The starting design is an antibody Fv that lies across a helical face of a CFEM domain-containing protein from Dothideomycetes, with both of its variable domains at the interface.

Target sequence: MKSFAILAVVGVALAQDAGSLPQCGQTCVNNMIAIAQSSFGCSSGDVACYCSNQDFGYGVRDCAREACGSDAVAAQVISYGATYCAGE

Starting design: VH: QVQLVQSGAEVKKPGASVKVSCKAFGYTDTDADIHWVRQAPGQGLEWVGWIYPDSGKTNYAQKFQGRVTMTRDTSISTAYMELSRLRSDDTAVYYCARDGSWGVSLEIWGQGTMVTVSS VL: DIQMTQSPSSVSASVGDRVTIACRASESVHIALNWYQQRPGKAPQLLIYAASHLESGVPSRFSGSGSGTDFTLTINSLQPEDFATYYCQQVSTSPYTFGGGTKLEIK

Predicted complex (target, then binder):
Amino acid sequence: MKSFAILAVVGVALAQDAGSLPQCGQTCVNNMIAIAQSSFGCSSGDVACYCSNQDFGYGVRDCAREACGSDAVAAQVISYGATYCAGE
Amino acid sequence: QVQLVQSGAEVKKPGASVKVSCKAFGYTDTDADIHWVRQAPGQGLEWVGWIYPDSGKTNYAQKFQGRVTMTRDTSISTAYMELSRLRSDDTAVYYCARDGSWGVSLEIWGQGTMVTVSS
Amino acid sequence: DIQMTQSPSSVSASVGDRVTIACRASESVHIALNWYQQRPGKAPQLLIYAASHLESGVPSRFSGSGSGTDFTLTINSLQPEDFATYYCQQVSTSPYTFGGGTKLEIK
């Protein structure tokens, strides 16, 4: 999944605070949540549903590697994503 | 359930090359990275590199850059690691391992392939 | 490259003991830290990912903690099958280096 180039952030939103996750990672997670709702059939907020489809994790990984500017920042995003699904 | 099955033990002379295969069974997944990790006899684990089978993109430890080549054939769910200009200190068990959907956590490991380099 | 230092290099303990193994990174790896168990003659097996999260099927007596540079693997109520070598691995920055290992021997 895969079309992150189309979803460029048009500005800095204060709600996407860098303190919890790099902004490129927040964008990647949010985009995959939207895809989980539109394409996996998940209800909003249903984290178990999002995480039950392997494309969720692959999508965040691929987005982070492309969008985050460095392997180290992408690795932070991917590690967060793994913990997001760990309780599921 | 996924299994990784590697090719058999190899004995090589210094200066030769070796190509180890790693075949996935029970699940075809070109989105999981395949990592290669080696372990010299009585020693710890050493990361060699990974290949992303979908694109063929690779990432190698600098120590092996120029001597290692990782490839794949997705039609048979098989990854390969080739190491050239072998030296005696390349004697090791070579493992392939599949990461999870979130990358870099090596969830499933092959059984290992012993490569012995001796004159 | 990020250097990963494990301590101790070996430890002897009895069944039922609590064992703690440390792993230190030469620079921050955040939570990008895995723990593996390797039994003699076998491939490594993933125990802990993202510093503190148990892999599916791993007994709850194993736990991981830490972030940044200092990490700990704890085994509560040591069992005979826990006799193995344990490795940490950072996965923040390539090359994804392993610690030197800690050999756990049962008295």
């Amino acid at each position: 999944m895969k079309s992150f180039a189309i979803l460029a952030v048009v500005g800095v939103a204060l709600a996407q605070d860098a303190g919890s996750l790099p902004q490129c990672g927040q964008t990647c997670v949010n985009n995959m949540i939207a895809i989980a709702q539109s394409s996996f059939g998940c209800s909003s907020g249903d984290v178990a549903c999002y995480c039950s489809n392997q494309d969720f994790g692959y999508g965040v990984r691929d987005c982070a590697r492309e969008a985050c500017g460095s392997d180290a920042v992408a690795a932070q995003v991917i590690s967060y994503g793994a913990t997001y699904c760990a309780g599921e | 359930q996924v299994q990784l099955v590697q090719s058999g033990a190899e004995v090589k002379k210094p200066g030769a090359s070796v190509k180890v295969s790693c075949k996935a069974f029970g699940y075809t997944d070109t989105d999981a990275d395949i990592h290669w990790v080696r372990q010299a006899p009585g020693q710890g684990l050493e990361w060699v590199g990974w290949i992303y089978p979908d694109s063929g993109k690779t990432n190698y430890a600098q120590k092996f850059q120029g001597r290692v080549t990782m490839t794949r054939d997705t039609s048979i769910s098989t990854a390969y690691m080739e190491l050239s200009r072998l030296r005696s200190d390349d004697t090791a068990v070579y493992y392939c391992a599949r990461d999870g959907s979130w990358g870099v956590s090596l969830e499933i490991w092959g059984q290992g392939t012993m490569v012995t380099v001796s004159s | 490259d990020i250097q990963m230092t494990q301590s101790p290099s070996s430890v002897s303990a009895s069944v039922g003991d609590r064992v703690t193994i440390a792993c230190r990174a030469s620079e921050s790896v955040h939570i990008a830290l895995n723990w593996y168990q390797q039994r003699p003659g076998k491939a490594p097996q993933l125990l802990i990912y993202a510093a503190s999260h148990l892999e599916s099927g791993v007994p709850s007596r194993f736990s991981g903690s830490g972030s940044g540079t200092d990490f700990t693997l704890t085994i509560n109520s040591l069992q005979p099958e826990d006799f193995a070598t344990y490795y940490c691995q950072q996965v923040s920055t390539s090359p994804y280096t392993f610690g030197g290992g800690t050999k756990l021997e049962i008295k």

Numbering is sequential along each chain and follows no antibody scheme. Binder residues are marked heavy or light, and unmarked residues belong to the target. All structures and binding outcomes described here are computational predictions, not measurements.

Heavy Trp102, in CDR-H3, rests on a largely nonpolar patch of the target formed by Phe56, Gly57, Val60, Gly81, Ala82 and Cys85. Heavy Asp29, heavy Asp31 and heavy Ser101 gather around Tyr58, while heavy Tyr52 hydrogen-bonds to Arg61 and heavy Asp33 forms a salt bridge with Arg65. The light chain covers the helical stretch from Gln76 to Ala86. Each step mutates the best design so far, called the parent.

The first step combines heavy Asp29Ser, heavy Asp33Glu and light Ile31Leu, at positions that contact Tyr58, Arg65 and Ser79, respectively. Predicted affinity stays about level, and the parent is kept. The longer glutamate preserves the salt bridge, the serine meets Tyr58 without the former hydrogen bond, and the leucine only grazes Ser79. A new hydrogen bond from light His53 to Thr83 may offset these losses.

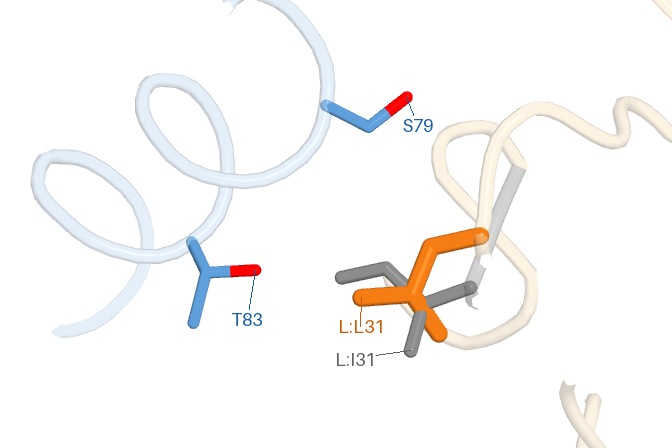
Light Ile31Leu is shown near Ser79 and Thr83, with the old side chain gray, the new one orange and target residues blue. Each close-up shows one of several predicted models, with close polar atoms joined by dashes; a bond that most other predictions lack is treated as absent in the text.

Light Ala50Asn replaces a CDR-L2 alanine that just reaches Ser79 and Thr83. The mutation is predicted to weaken binding greatly. No reliable pose emerges, so the cause is uncertain, but there may be too little room against the helix for a larger, polar side chain.

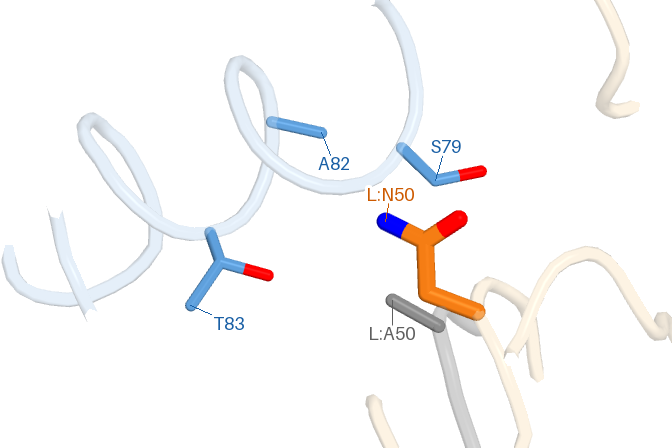
Light Ala50Asn is shown with target Ser79, Ala82 and Thr83.

In the same loop, light His53Asn replaces a ring that lies against Thr83 and Ala86. Modelled in complex with the target, this variant appears a much stronger binder and becomes the parent. The asparagine keeps the Ala86 contact and hydrogen-bonds to Thr83, suggesting that a compact amide suits the threonine hydroxyl better than the imidazole does.

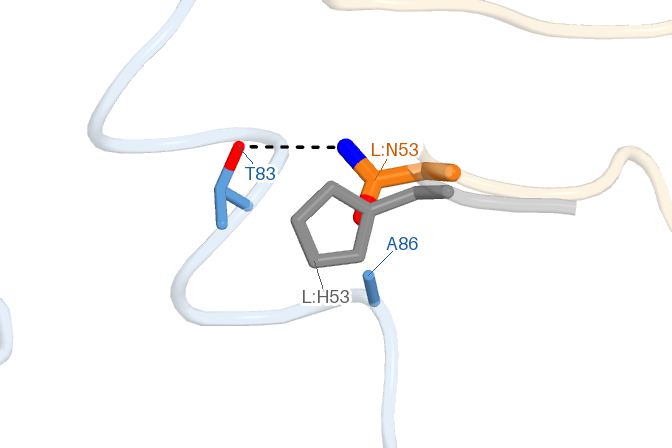
Light His53Asn is shown with target Thr83 and Ala86.

The next step joins heavy Arg98Thr, heavy Trp102Leu and light Ala50Asn. In the parent, the arginine skims Tyr58, the tryptophan covers its patch along with Ile78, and the alanine sits against Ser79. The variant is predicted to underperform the parent severely, and it cannot be placed with confidence. Leucine probably covers less of the patch, but light Ala50Asn was already damaging alone, so the cost of losing the tryptophan is unresolved.

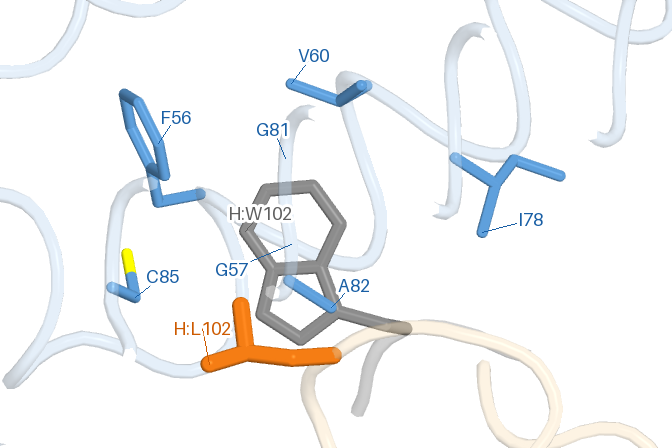
Heavy Trp102Leu is shown with target Phe56, Gly57, Val60, Ile78, Gly81, Ala82 and Cys85.

Heavy Gly103Gln, light Val91Met and light Ser92Tyr enlarge residues with only marginal contacts: the glycine near Arg61 and Arg65, the valine near Ala75, and the serine near Asp71, Ala72 and Ala75. This mutant is expected to bind less avidly than the parent. The glutamine meets Tyr58 and Arg61, the methionine brushes Ser79 and the tyrosine lies on Gln76, but the pose shifts and heavy Trp102 loses Val60 and Gly81. The combined bulk may be unseating the tryptophan.

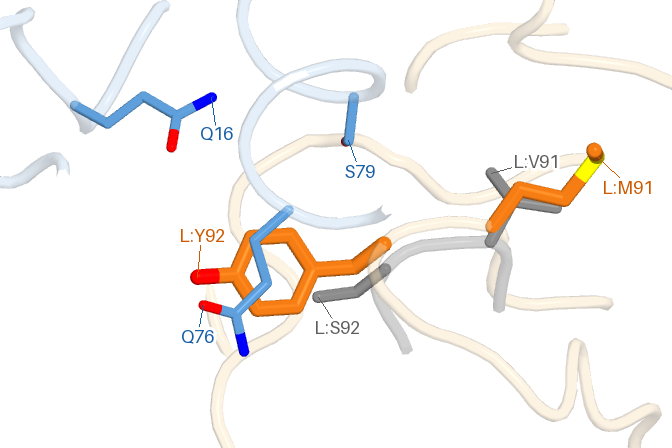
Light Ser92Tyr and light Val91Met are shown with target Gln16, Gln76 and Ser79, the old binder overlaid on the new pose.

Heavy Asp29Ser returns with heavy Val104Gln and light Ser94His. The aspartate hydrogen-bonds to Tyr58, the valine has no consistent partner, and the light-chain serine scarcely reaches Asp71. The calculations indicate that the combination favors complex formation, and all three mutations are carried forward. Heavy Gln104 lies against Ala75 and Ile78, light His94 hydrogen-bonds to Asp71, and heavy Ser29 largely releases Tyr58. The longer reach of the glutamine and histidine plausibly supplies the gain, although neither mutation is tested alone.

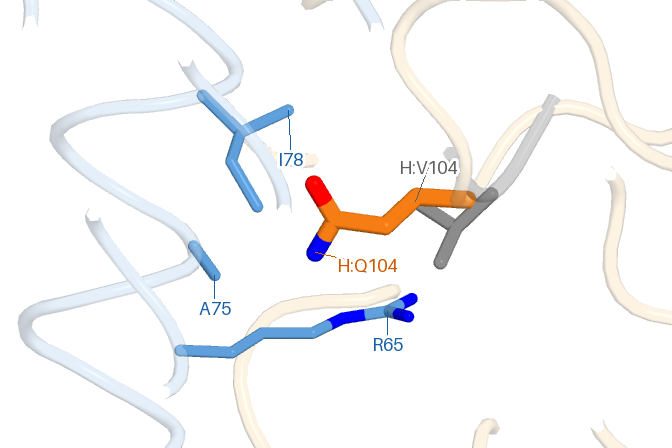
Heavy Val104Gln is shown with target Arg65, Ala75 and Ile78.

Heavy Ser101Leu, light Ser92Gly and light His94Tyr follow. Heavy Ser101 contacts Gln54 and Tyr58, sharing a backbone hydrogen bond with the latter, while light Ser92 remains peripheral and light His94 bonds to Asp71. Predicted affinity falls sharply. The leucine retains only Gln54, the tyrosine touches Asp71 without a hydrogen bond, and the glycine contributes little contact. Light Ala50 also leaves Ser79 and light Asn53 loses its bond to Thr83, so a loosened light chain may be responsible.

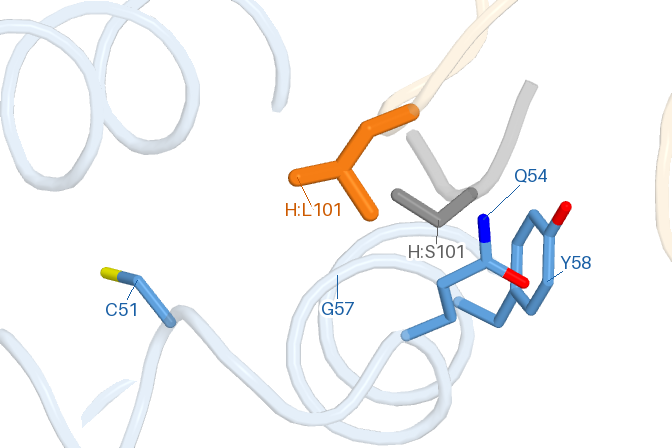
Heavy Ser101Leu is shown with target Cys51, Gln54, Gly57 and Tyr58.

Heavy Asp31Arg reverses the charge of a CDR-H1 residue that rests on Tyr58, makes a backbone hydrogen bond to Arg61 and lies near Asp55 and Asp62. The mutation is predicted to strengthen binding and enters the parent. Arginine keeps the existing contacts and forms salt bridges with both aspartates, while heavy Tyr52 gains a hydrogen bond to Asp62. Turning repulsion into attraction apparently outweighs the nearby positive charge of Arg61.

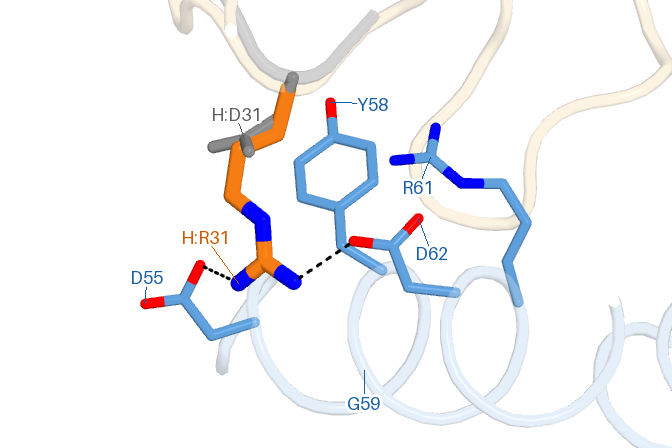
Heavy Asp31Arg is shown with target Asp55, Tyr58, Gly59, Arg61 and Asp62.

Heavy Arg98Asp, light His30Leu and light Tyr49Ile alter an arginine at the fringe of Gln54 and Tyr58, a histidine on Gln76 and a framework tyrosine on Ala82. In the model, this binder performs far below the parent. The leucine still meets Gln76, but the aspartate has no stable contact and the isoleucine hardly reaches Ala82. The contact of light Ala50 with Ser79 and the bond from light His94 to Asp71 also disappear, suggesting a wider disturbance that cannot be assigned to one mutation.

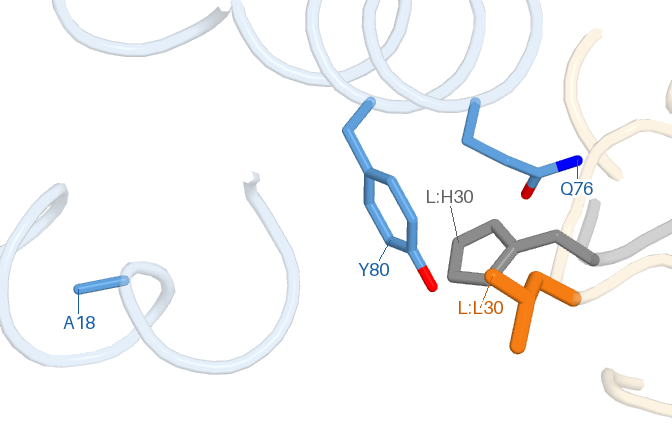
Light His30Leu is shown with target Ala18, Gln76 and Tyr80.

Heavy Arg31Thr puts a short, neutral residue in place of the arginine that pairs with Asp55 and Asp62. The mutant is expected to bind less tightly than the parent. Threonine preserves the Tyr58 contact and the backbone bond to Arg61 but forms neither salt bridge. This implies that the arginine offers real attraction, beyond simply removing an acidic side chain.

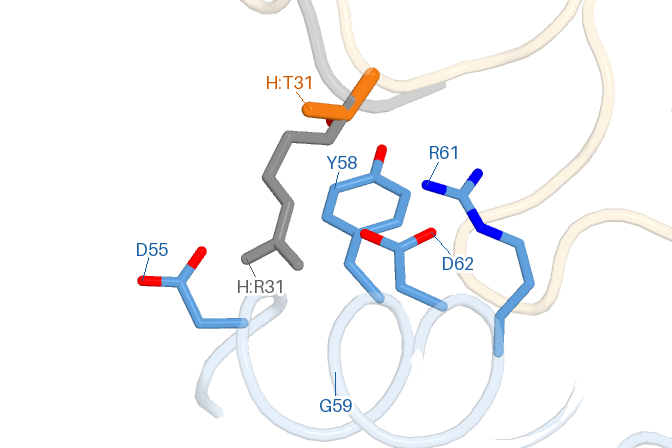
Heavy Arg31Thr is shown with target Asp55, Tyr58, Gly59, Arg61 and Asp62.

Heavy Gln104Trp replaces a glutamine that contacts Ala75 and Ile78 and, in this parent, hydrogen-bonds to Ser79. By calculation, the change disfavors complex formation. The indole keeps both nonpolar contacts and extends to Arg65, but the Ser79 bond is gone. The site seems to prefer a flexible polar side chain to a large, rigid ring.

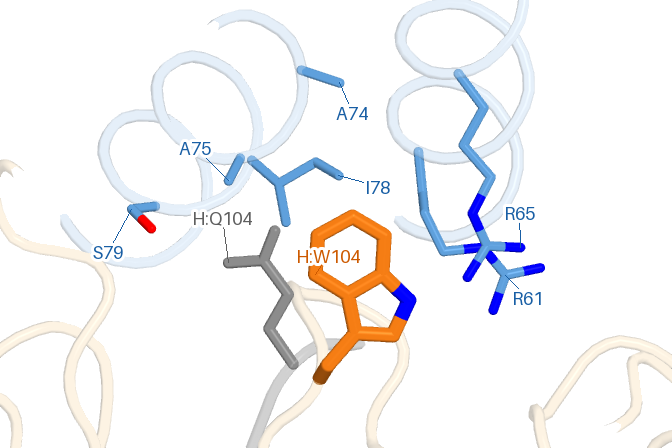
Heavy Gln104Trp is shown with target Arg61, Arg65, Ala74, Ala75, Ile78 and Ser79.

Light Ile31Leu is now tested alone, moving the branch point of a side chain that rests on Ser79. Computed affinity holds roughly steady, and the isoleucine stays. Leucine again makes only glancing contact with Ser79, so close packing from this position probably contributes little.

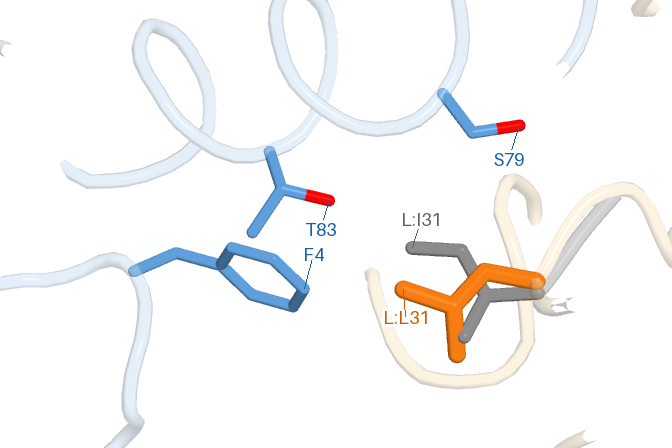
Light Ile31Leu is shown with target Phe4, Ser79 and Thr83.

Heavy Ser101Tyr enlarges the serine that touches Gln54 and shares a backbone hydrogen bond with Tyr58. The mutation is predicted to leave binding essentially unchanged and is not retained. Tyrosine lies against both residues and bonds to the backbone of Cys51, gains that may merely balance the lost backbone bond to Tyr58.

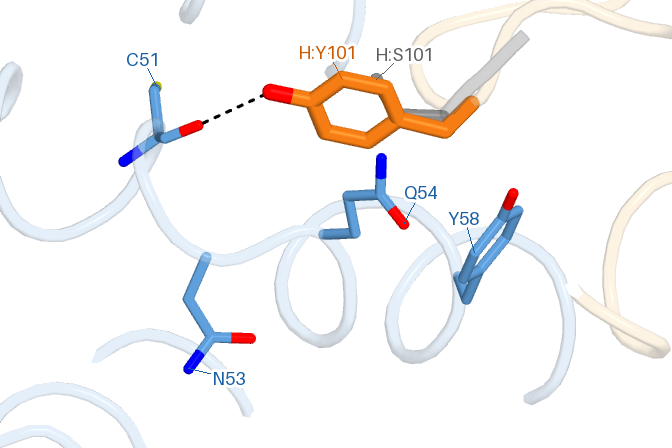
Heavy Ser101Tyr is shown with target Cys51, Asn53, Gln54 and Tyr58.

Heavy Arg31Trp, heavy Gly100Tyr and light Ser92Ala change the arginine paired with Asp55 and Asp62, a glycine bordering Tyr58, and the serine bordering Asp71, Ala72 and Ala75. As modelled, the variant seems a far weaker binder. The tryptophan lies on Asp55 and Tyr58 without salt bridges, the tyrosine engages Gln54, and the alanine stays peripheral. Loss of the positive charge probably contributes, as with heavy Arg31Thr, although the other mutations may add to the cost.

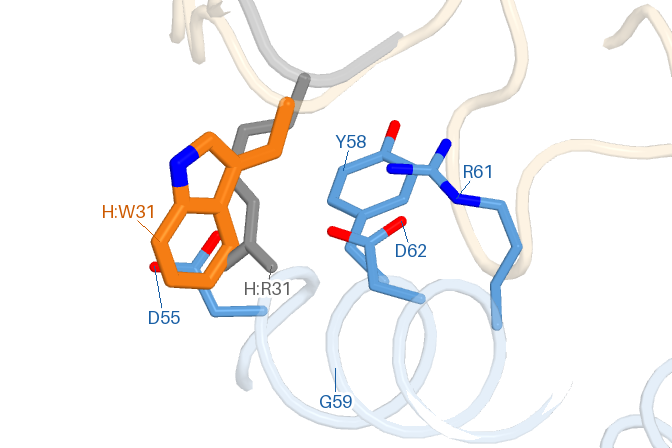
Heavy Arg31Trp is shown with target Asp55, Tyr58, Gly59, Arg61 and Asp62.

In CDR-H2, heavy Tyr52Arg replaces a tyrosine that hydrogen-bonds to Asp62. The variant is predicted to perform much like the parent, which is kept. The arginine forms a salt bridge with Asp62 but also approaches Arg61 and Arg65, so attraction and repulsion may cancel.

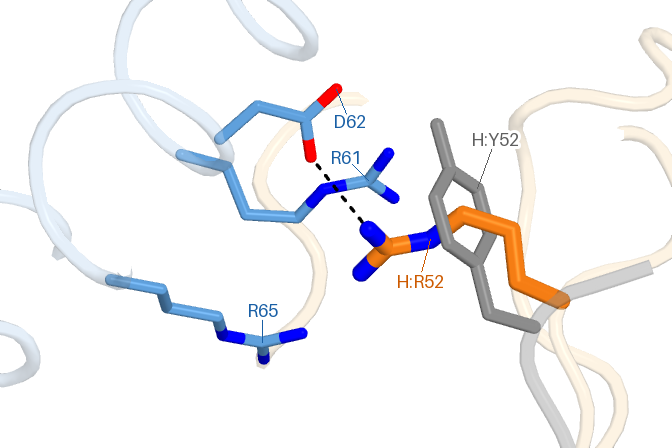
Heavy Tyr52Arg is shown with target Arg61, Asp62 and Arg65.

Heavy Gln104Glu places a charge on the side chain that meets Ala75, Ile78 and Ser79. This mutant is expected to bind about as avidly as the parent, and the glutamine remains. Glutamate gives up those contacts for a salt bridge with Arg65, apparently an even exchange.

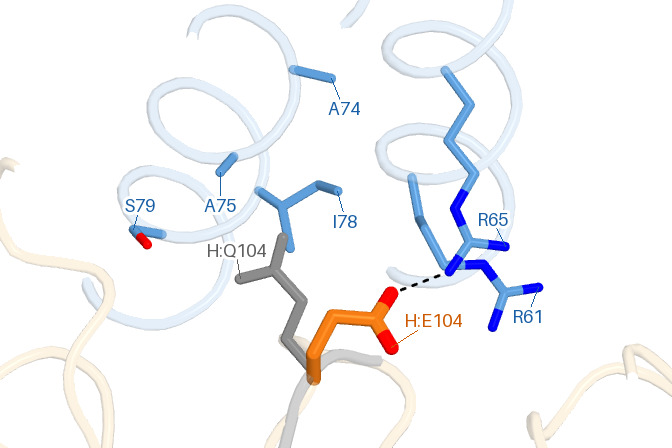
Heavy Gln104Glu is shown with target Arg61, Arg65, Ala74, Ala75, Ile78 and Ser79.

Light Ala32Ile enlarges a CDR-L1 residue in faint contact with Ala75 and Ser79. The calculations indicate that it strongly disfavors complex formation. Isoleucine presses against Ala75 and Gln76, while light Ala50 loses Ser79. The branched side chain may act as a wedge, holding the neighbouring loop away from the helix.

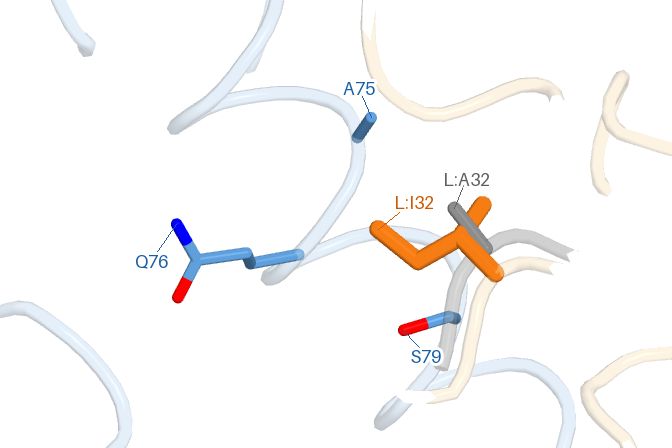
Light Ala32Ile is shown with target Ala75, Gln76 and Ser79.

Heavy Gly100Val adds a side chain where glycine only skirts Tyr58. Predicted affinity stays close to that of the parent, and the glycine is kept. The valine makes backbone hydrogen bonds to Gln54 and Tyr58, and the contacts do not explain why these bring no benefit.

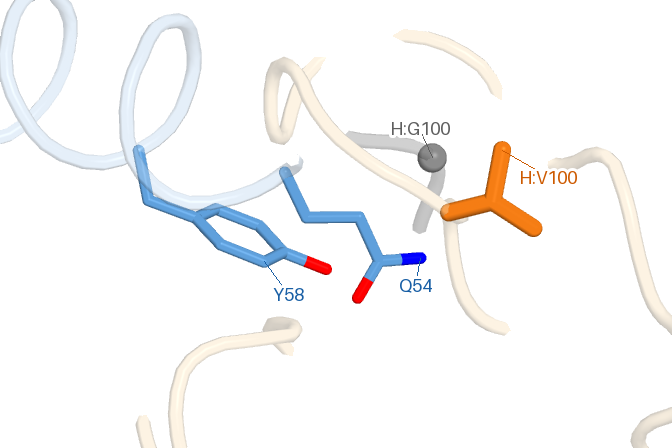
Heavy Gly100Val is shown with target Gln54 and Tyr58.

The best design of the series carries heavy Asp29Ser, heavy Asp31Arg, heavy Val104Gln, light His53Asn and light Ser94His. Its interface is modelled with confidence, and it is predicted to bind far more strongly than the starting design.

Final design: VH: QVQLVQSGAEVKKPGASVKVSCKAFGYTSTRADIHWVRQAPGQGLEWVGWIYPDSGKTNYAQKFQGRVTMTRDTSISTAYMELSRLRSDDTAVYYCARDGSWGQSLEIWGQGTMVTVSS VL: DIQMTQSPSSVSASVGDRVTIACRASESVHIALNWYQQRPGKAPQLLIYAASNLESGVPSRFSGSGSGTDFTLTINSLQPEDFATYYCQQVSTHPYTFGGGTKLEIK

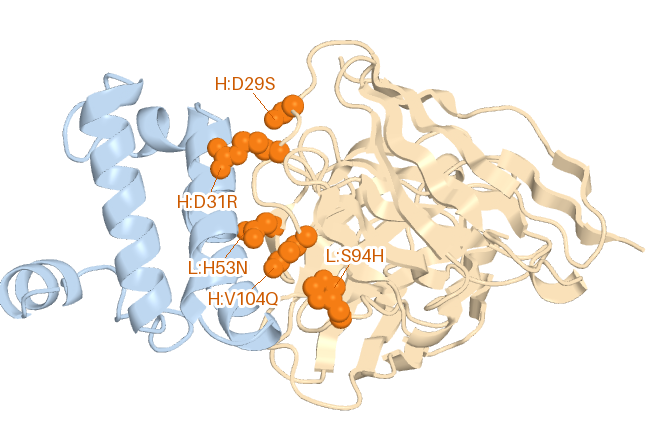
The final complex is shown with the target pale blue, the binder pale orange and side chains that differ from the start as orange spheres.

On the heavy chain, the predictions favor charges matched to their immediate surroundings, with heavy Arg31 between Asp55 and Asp62 and an acidic residue at heavy position 33 facing Arg65. Heavy Trp102 appears to anchor the nonpolar patch, although no step isolates its contribution. Heavy position 104 does better with glutamine or glutamate than with tryptophan. On the light chain, they favor a compact hydrogen-bonding partner for Thr83 in light Asn53 and, less certainly, a partner for Asp71 in light His94.

The predictions argue against removing the charge of heavy Arg31, enlarging light Ala32 or light Ala50, or adding bulk to both CDR3 loops at once. Several of the largest predicted losses coincide with light Ala50 leaving Ser79, whereas new contacts from heavy positions 100 and 101 bring no clear gain. The favored binder keeps small side chains where it lies closest to the helix and uses polar or charged ones where a complementary target residue is within reach.